# Designing a minibinder against the glycine cleavage system H protein

Target sequence: MNTPKELRYTKEHEWVRVEGENVRIGITDYAQSELGDIVFVELPEVGAEVTANEPFGSVESVKTVSELYAPISGTVVEVNEALNDHPEYVNESPYDKAWMIVVKPNDLSEIDNLLTAEQYEAMINEG

Starting binder sequence: SEEELYNRMKRDFRALVRKLARLNQLLEKRASGERLSREERREIERLKREIRELIRILRREIAEARAISGKYEWLVPKIERVIEIAEEALRQ

Computed backbone of the complex, before any changes:
Amino acid sequence: MNTPKELRYTKEHEWVRVEGENVRIGITDYAQSELGDIVFVELPEVGAEVTANEPFGSVESVKTVSELYAPISGTVVEVNEALNDHPEYVNESPYDKAWMIVVKPNDLSEIDNLLTAEQYEAMINEG
Amino acid sequence: SEEELYNRMKRDFRALVRKLARLNQLLEKRASGERLSREERREIERLKREIRELIRILRREIAEARAISGKYEWLVPKIERVIEIAEEALRQ
């Protein structure tokens, strides 16, 4: 199970990478393994506002539909449109090819509320 | 048009996936020994009817897609796999 140490994590299995003033967001390797084969990824449009702990999109598998929760409040500045035709990237490359949105945060300090990699690993291993 | 067919296929496929996920939740609750409410039992029967109809629609759309031999053929195997899973759930 891969949990990159430089990222921050939510309890809902999203990862966050700080990129200057912006943040990049996707779901973890653990999450994709639990969901199974991803068939659809539904993402907001550029310019949409997202609110911390509220849904911003969804991933859909043959087993279940799971909402994606925003780790931080802000404005969507990039969306990974490759996931429209290649939802399997979520399974194959969750931290690289399958980033989902880039957000310009209202307040970047909200990142301090997120889990470190050690805290996230402790949570998913606790069962 | 080919694009219109693709949009219909995506819409109908997404509907099938969502209804199947809900049906699977209810079937798992029943299999675990939990008692289903009257509303939940009616929901199972409604979902089964809707899923049967979506399978019929999607099979027709797949046949149309194959006749066109277009760029959207990549979606067909994914739909067929989910139809198999749905047919198994319908037997429960």

The site on the H protein centered on strand residues Val39, Phe40, Glu42 and Glu60 and the adjoining stretch from Ser61 to Val65, with a loop at Val62 and Lys63. Helical residues Asn84, Asp85, Pro87 and Glu88 lay alongside.

The starting binder, a helical protein of 92 residues, met this surface mainly through helix 1. Its Lys10, Phe13 and Arg14 gathered around target Phe40, Arg14 and Arg18 formed salt bridges to the strand glutamates, and Ala21 lay against target Thr64. From helix 3, binder Val82 and Ile85 reached target Val62.

All structures and binding outcomes here came from a prediction model, and none was measured. Each mutant was built on and compared with the template, the best design up to that point.

## 1. W74E/P77E

This pair was predicted to strengthen binding. In helix 3 of the binder, Trp74 had only grazed target Asn84 and Asp85, and Glu74 just as lightly brushed target His86. Position 77 made no lasting contact as either residue. Elsewhere, binder Lys10 gained a hydrogen bond to the backbone of target Asn84. That bond may have helped, as may removing a proline from a helix, but neither substitution was tested alone. The mutant became the template.

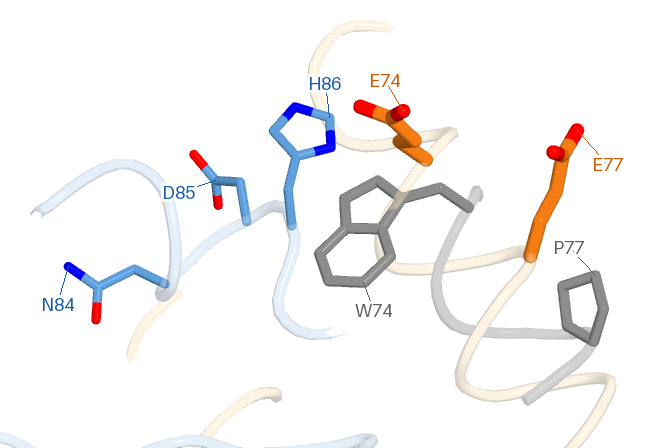
W74E/P77E near target Asn84, Asp85 and His86, with old side chains gray, new ones orange and target residues blue. Each close-up shows one of several predicted models, with close polar atoms joined by dashes; some don't hold up in repeat predictions, and the text doesn't count them.

## 2. F13W/R14D/L20I/K78E

Predicted affinity fell sharply, and the model could not place the binder reliably. In the template, binder Phe13 and Leu20 had rested on target Val39 and Val62. Binder Arg14 had paired with target Glu42 and Glu60, and Lys78 with target Glu88, besides hydrogen bonding to the backbone of target Asp85. Reversing both charges probably turned attraction into repulsion, although the hydrophobic substitutions could also have contributed. The template was kept.

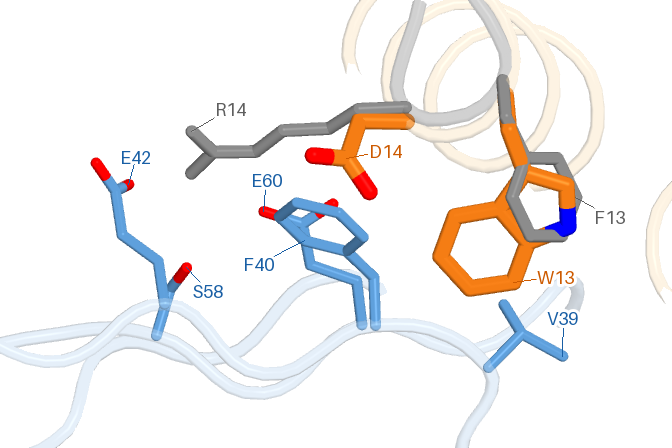
R14D and F13W laid onto the template's pose, beside target Val39, Phe40, Glu42 and Glu60.

## 3. F13E/R14E

The model judged this mutant far less likely to bind and found no convincing complex. Binder position 13 gave up the ring that had touched target Val39, and position 14 gave up the charge that had attracted target Glu42 and Glu60. Carboxylates are costly to bury and repel other acids, so either substitution could have been unfavorable. Neither was retained.

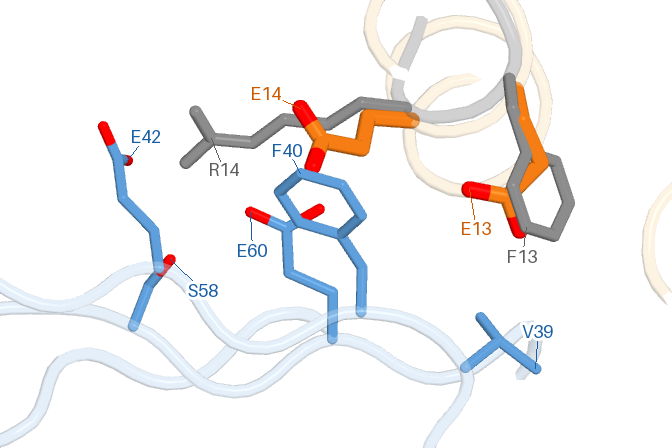
R14E/F13E superimposed on the template's pose, near target Val39, Phe40, Glu42 and Glu60.

## 4. R14Q

Predicted affinity was essentially unchanged. Binder Gln14 still lay against target Phe40, and it made hydrogen bonds to target Glu42 and Glu60 in place of arginine's salt bridges. Binder Arg18 lost its contact with target Val65. A positive charge at position 14 therefore seemed dispensable, provided the side chain could still donate hydrogen bonds. The template stayed as it was.

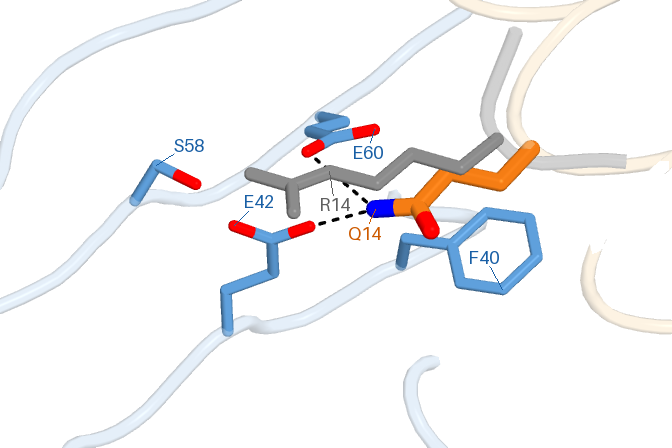
R14Q with target Phe40, Glu42, Ser58 and Glu60.

## 5. F13L/R14Q/A15I/I85D

Together, these substitutions were predicted to improve binding. Binder Leu13 sat against target Phe40, whereas Phe13 had contacted Val39. Gln14 again hydrogen bonded to the strand glutamates, and binder Arg18 again left target Val65. Binder position 15 stayed clear of the target, while position 85 only skimmed target Val62 before and after.

Since R14Q alone had been neutral, the gain presumably required at least one of the others. A better fit of leucine against Phe40 was plausible, but F13L was not isolated. All four passed into the new template.

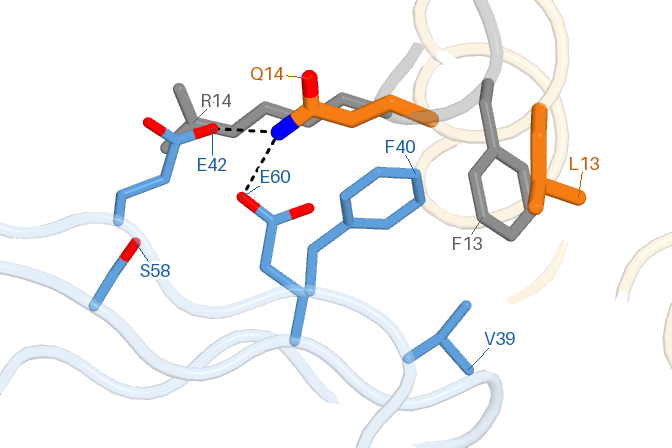
R14Q and F13L beside target Val39, Phe40, Glu42 and Glu60.

## 6. V17I/R18P/L20I/K78V

This mutant was predicted to bind much worse, with no dependable pose. Binder Val17 had nestled among target Val39, Phe40 and Ser61, Leu20 had touched Val62, and Lys78 had touched Val39. R18P removed a salt bridge to target Glu60 and put proline, which lacks a backbone NH, inside the main binding helix. Distortion of that helix was a reasonable suspect, though the four effects could not be separated. The mutant was discarded.

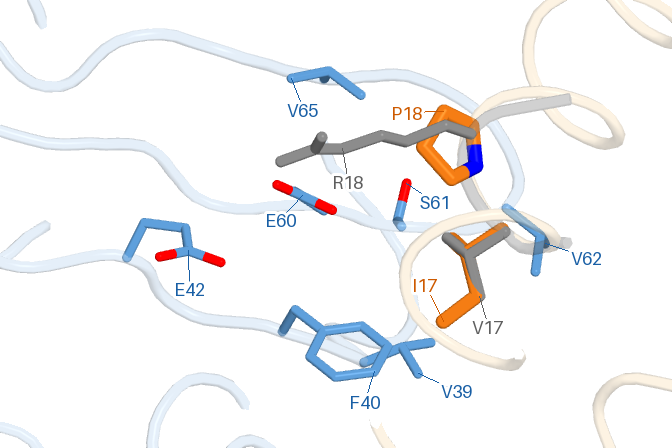
V17I and R18P laid onto the template's pose, with target Val39, Phe40, Glu60, Ser61 and Val62.

## 7. K10A/Q14I/A21L/D85N

A large decrease in predicted affinity followed, and the binder's placement became uncertain. Alanine could not replace binder Lys10's hydrogen bond to the target Asn84 backbone or its salt bridge with target Asp85. Nor could isoleucine supply Gln14's hydrogen bonds to the target glutamates. Leucine may also have crowded target Thor64's neighborhood, where binder Ala21 had fitted, whereas the binder's own Asp85 had made little contact. The template was unchanged.

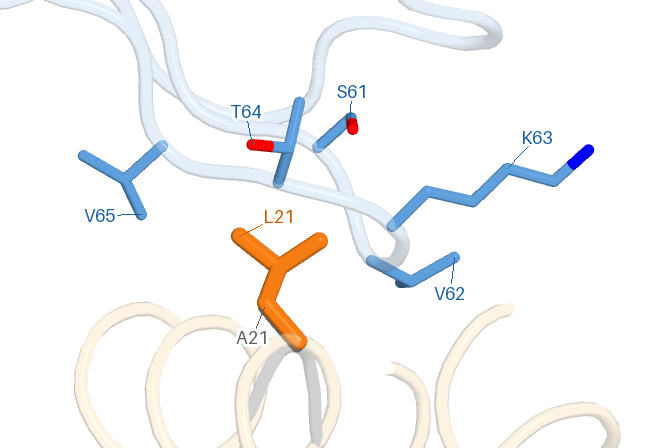
A21L placed on the template's pose, next to target Ser61, Val62, Lys63, Thr64 and Val65.

## 8. Q14R/N24R

These substitutions were predicted to weaken binding greatly, leaving no trustworthy pose. Arginine had already been tolerated at binder position 14, facing target Glu42 and Glu60, so suspicion fell mainly on N24R. Binder Asn24 had hydrogen bonded to the backbone of target Val62, and a much longer side chain might not reproduce that geometry. The pair was not carried forward.

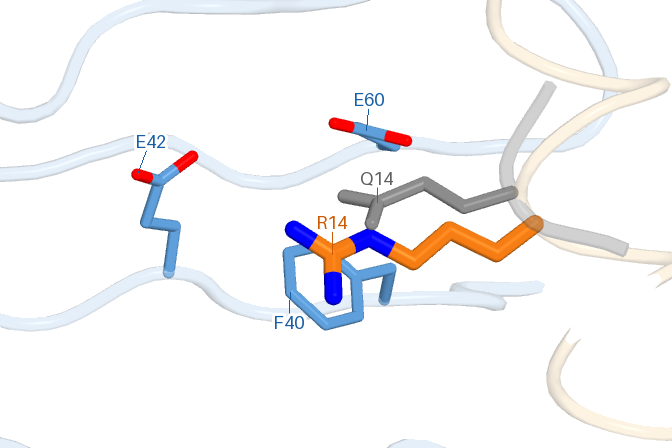
Q14R beside target Phe40, Glu42 and Glu60.

## 9. L13V/Q14F

Binding became much less likely by the model, which settled on no reliable arrangement. Both original binder residues had touched target Phe40. The shorter valine may have reached it poorly, while phenylalanine could offer no hydrogen bonds to target Glu42 and Glu60. The template kept Leu13 and Gln14.

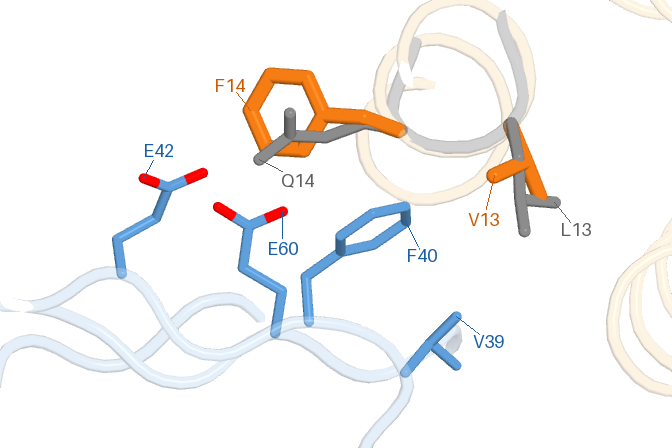
Q14F/L13V overlaid on the template's pose, with target Val39, Phe40, Glu42 and Glu60.

## 10. L13W

On its own, this substitution caused a steep drop in predicted affinity, and the complex could no longer be modelled with confidence. Binder Leu13 had fitted against target Phe40. Phenylalanine had been accommodated here earlier, so the likely problem was the greater bulk of tryptophan's fused rings. Leucine was retained.

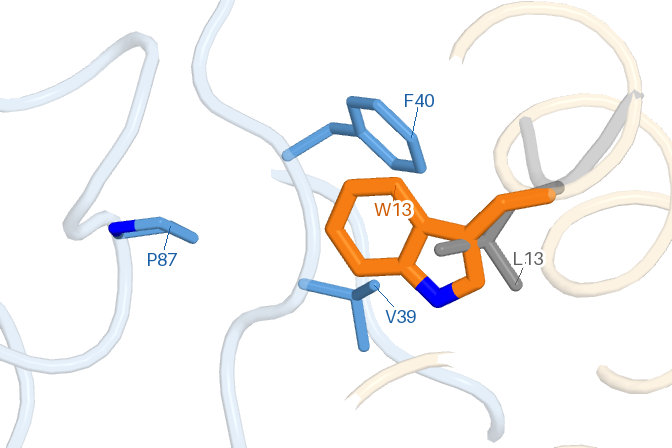
L13W laid onto the template's pose, among target Val39, Phe40 and Pro87.

## 11. Y6W/K10R

The model predicted about the same binding as for the template. Binder Tyr6 had hydrogen bonded to target Asp85, which Trp6 scarcely reached. Binder Arg10 preserved lysine's hydrogen bond to the target Asn84 backbone but not its salt bridge with Asp85. Either the links to target Asp85 mattered little or something offset their loss. The template was not replaced.

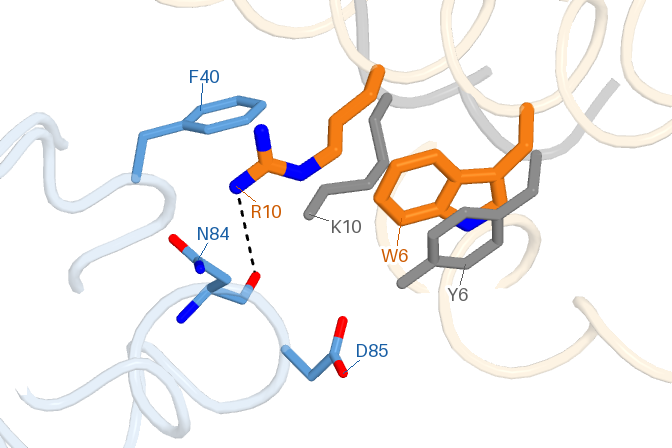
K10R/Y6W near target Phe40, Asn84 and Asp85.

## 12. V17A/L20V

Predicted binding weakened markedly, and no credible pose emerged. Both substitutions shortened hydrophobic side chains on helix 1 of the binder. Val17 had filled the space by target Val39, Phe40 and Ser61, and Leu20 had covered target Val62. The pair may have left the center of the interface underfilled, but this mutant alone could not apportion the loss. It was set aside.

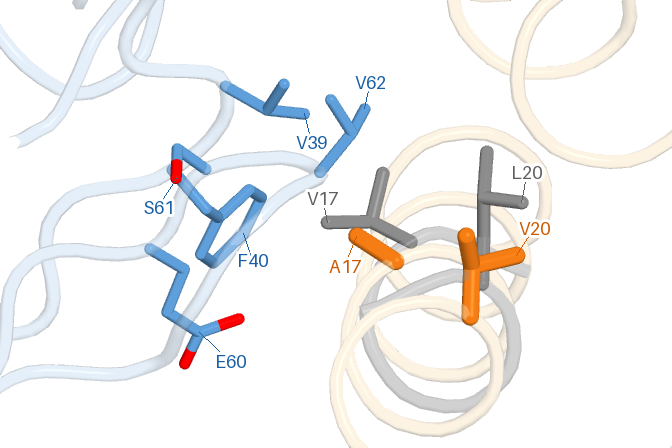
V17A/L20V with target Val39, Phe40, Glu60, Ser61 and Val62.

## 13. V82L

Predicted affinity decreased. In helix 3 of the binder, Val82 had touched target Val62, whereas Leu82 contacted target Val39. The longer side chain may have fitted less comfortably, although this exchange of hydrophobic partners did not clearly explain the result. Valine stayed in the template.

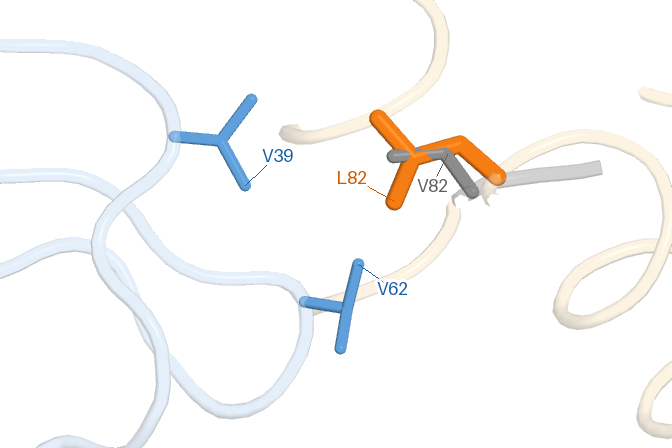
V82L near target Val39 and Val62.

## 14. L13A/E74P

This mutant was predicted to bind worse. Binder Ala13 still touched target Phe40, with less surface to offer, and Pro74 lost glutamate's faint contact with target His86. Binder Lys10 gave up its bonds to target Asn84 and Asp85 and lay against Phe40 instead, while Arg18 regained target Val65. The new contacts apparently did not compensate, and neither substitution was kept.

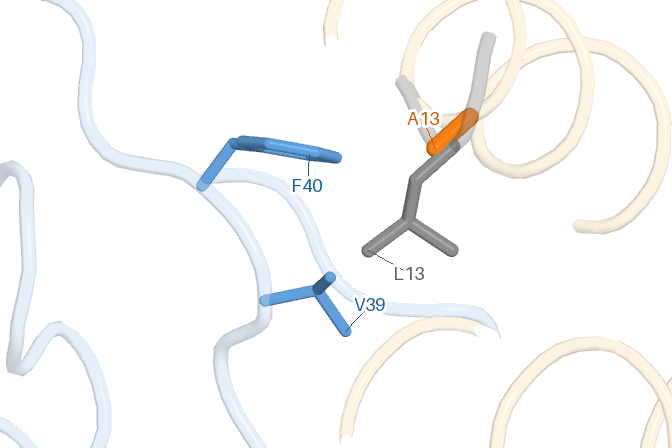
L13A beside target Val39 and Phe40.

## 15. L13Y/Q14V

The model rated binding far less likely and gave no secure placement. Tyrosine brought a large ring and a hydroxyl to the spot where binder Leu13 had met target Phe40. Valine removed binder Gln14's hydrogen bonds to target Glu42 and Glu60. Like the isoleucine and phenylalanine tried at position 14, it came with other changes, so the case against nonpolar residues there was consistent but indirect. The template stood.

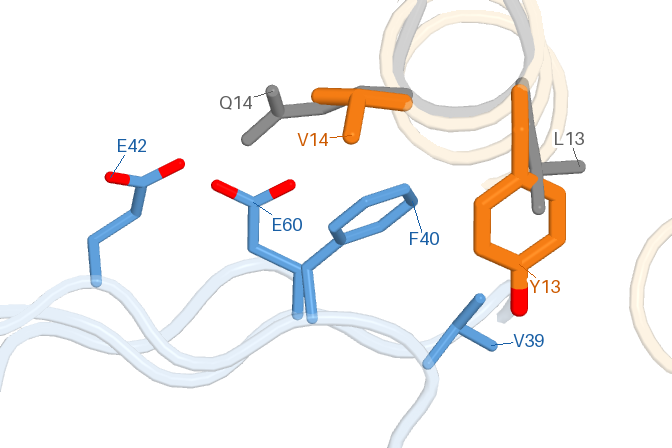
Q14V/L13Y superimposed on the template's pose, near target Val39, Phe40, Glu42 and Glu60.

## 16. K10R/L75F

Predicted affinity increased. Binder Arg10 kept the hydrogen bond to the target Asn84 backbone and added contact with target Phe40, though lysine's salt bridge to target Asp85 was gone. Binder position 75 had no steady contact with the target before or after. K10R had brought no gain alongside Y6W, so the benefit may have depended on keeping Tyr6 or on an indirect effect of Phe75 within the binder. Both substitutions entered the template.

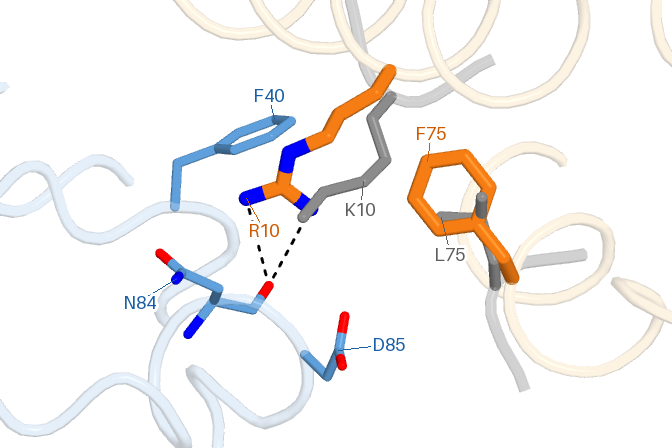
K10R/L75F with target Phe40, Asn84 and Asp85.

## 17. L20V

This substitution was predicted to strengthen binding. Binder Val20 touched target Val62 as leucine had, while binder Val17 gained contacts with target Glu60 and Val62, and binder Ala21 also reached Val62. The shorter side chain probably let helix 1 settle closer to the loop. The result also pointed to V17A as the main liability in mutant 12, although the template had changed in between. This mutant became the template.

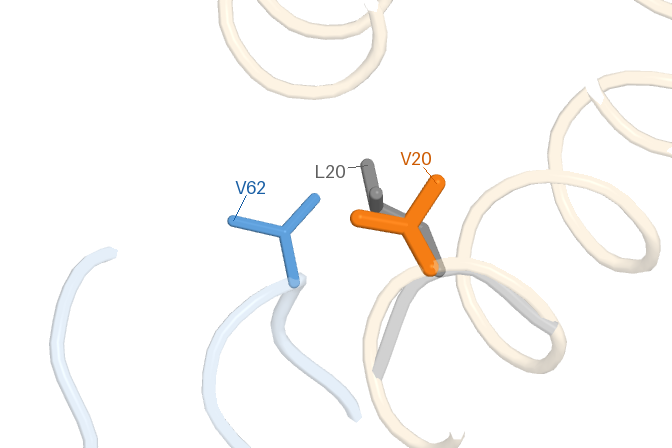
L20V beside target Val62.

## The final design

Mutant 17 was the best design overall. It carried K10R/F13L/R14Q/A15I/L20V/W74E/L75F/P77E/I85D and was predicted to bind far better than the starting binder, with a confidently modelled interface.

Final binder sequence: SEEELYNRMRRDLQILVRKVARLNQLLEKRASGERLSREERREIERLKREIRELIRILRREIAEARAISGKYEEFVEKIERVIEDAEEALRQ

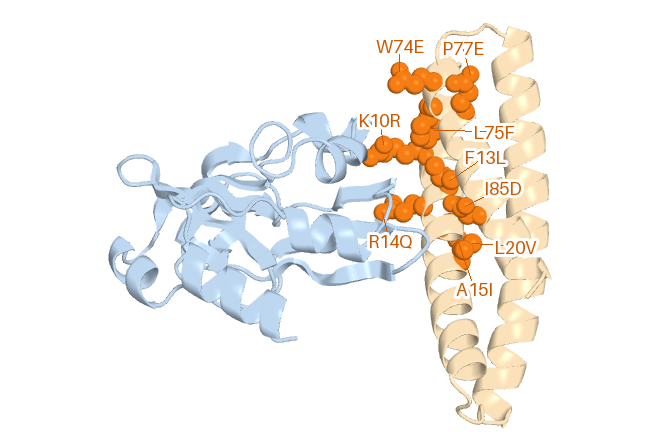
The final complex, with the target pale blue, the binder pale orange and side chains that differ from the start shown as orange spheres.

## What this target wants from a binder

The predictions favored a helix with compact hydrophobic side chains against target Val39, Phe40 and Val62. Binder Leu13 met Phe40, Val17 spanned the center, and Val20 and Ala21 fitted closely at the loop. On helix 3, valine was preferred to leucine at position 82 and finished against target Val39.

Around this core, the favored designs offered hydrogen bond donors. Glutamine or arginine at binder position 14 served target Glu42 and Glu60, while Arg18 formed a salt bridge with Glu60. Binder Arg10 and Asn24 bonded to the target backbone at Asn84 and Val62, respectively, and Tyr6 bonded to target Asp85. Binder Lys78 paired with target Glu88, although binder Glu74 lay close to that same acid, a possible source of repulsion.

The clearest things to avoid, each tested alone, were tryptophan at binder position 13 and, less severely, leucine at 82. Combined substitutions also argued against acidic or nonpolar residues at 14, proline at 18, alanine at 17 and arginine at 24.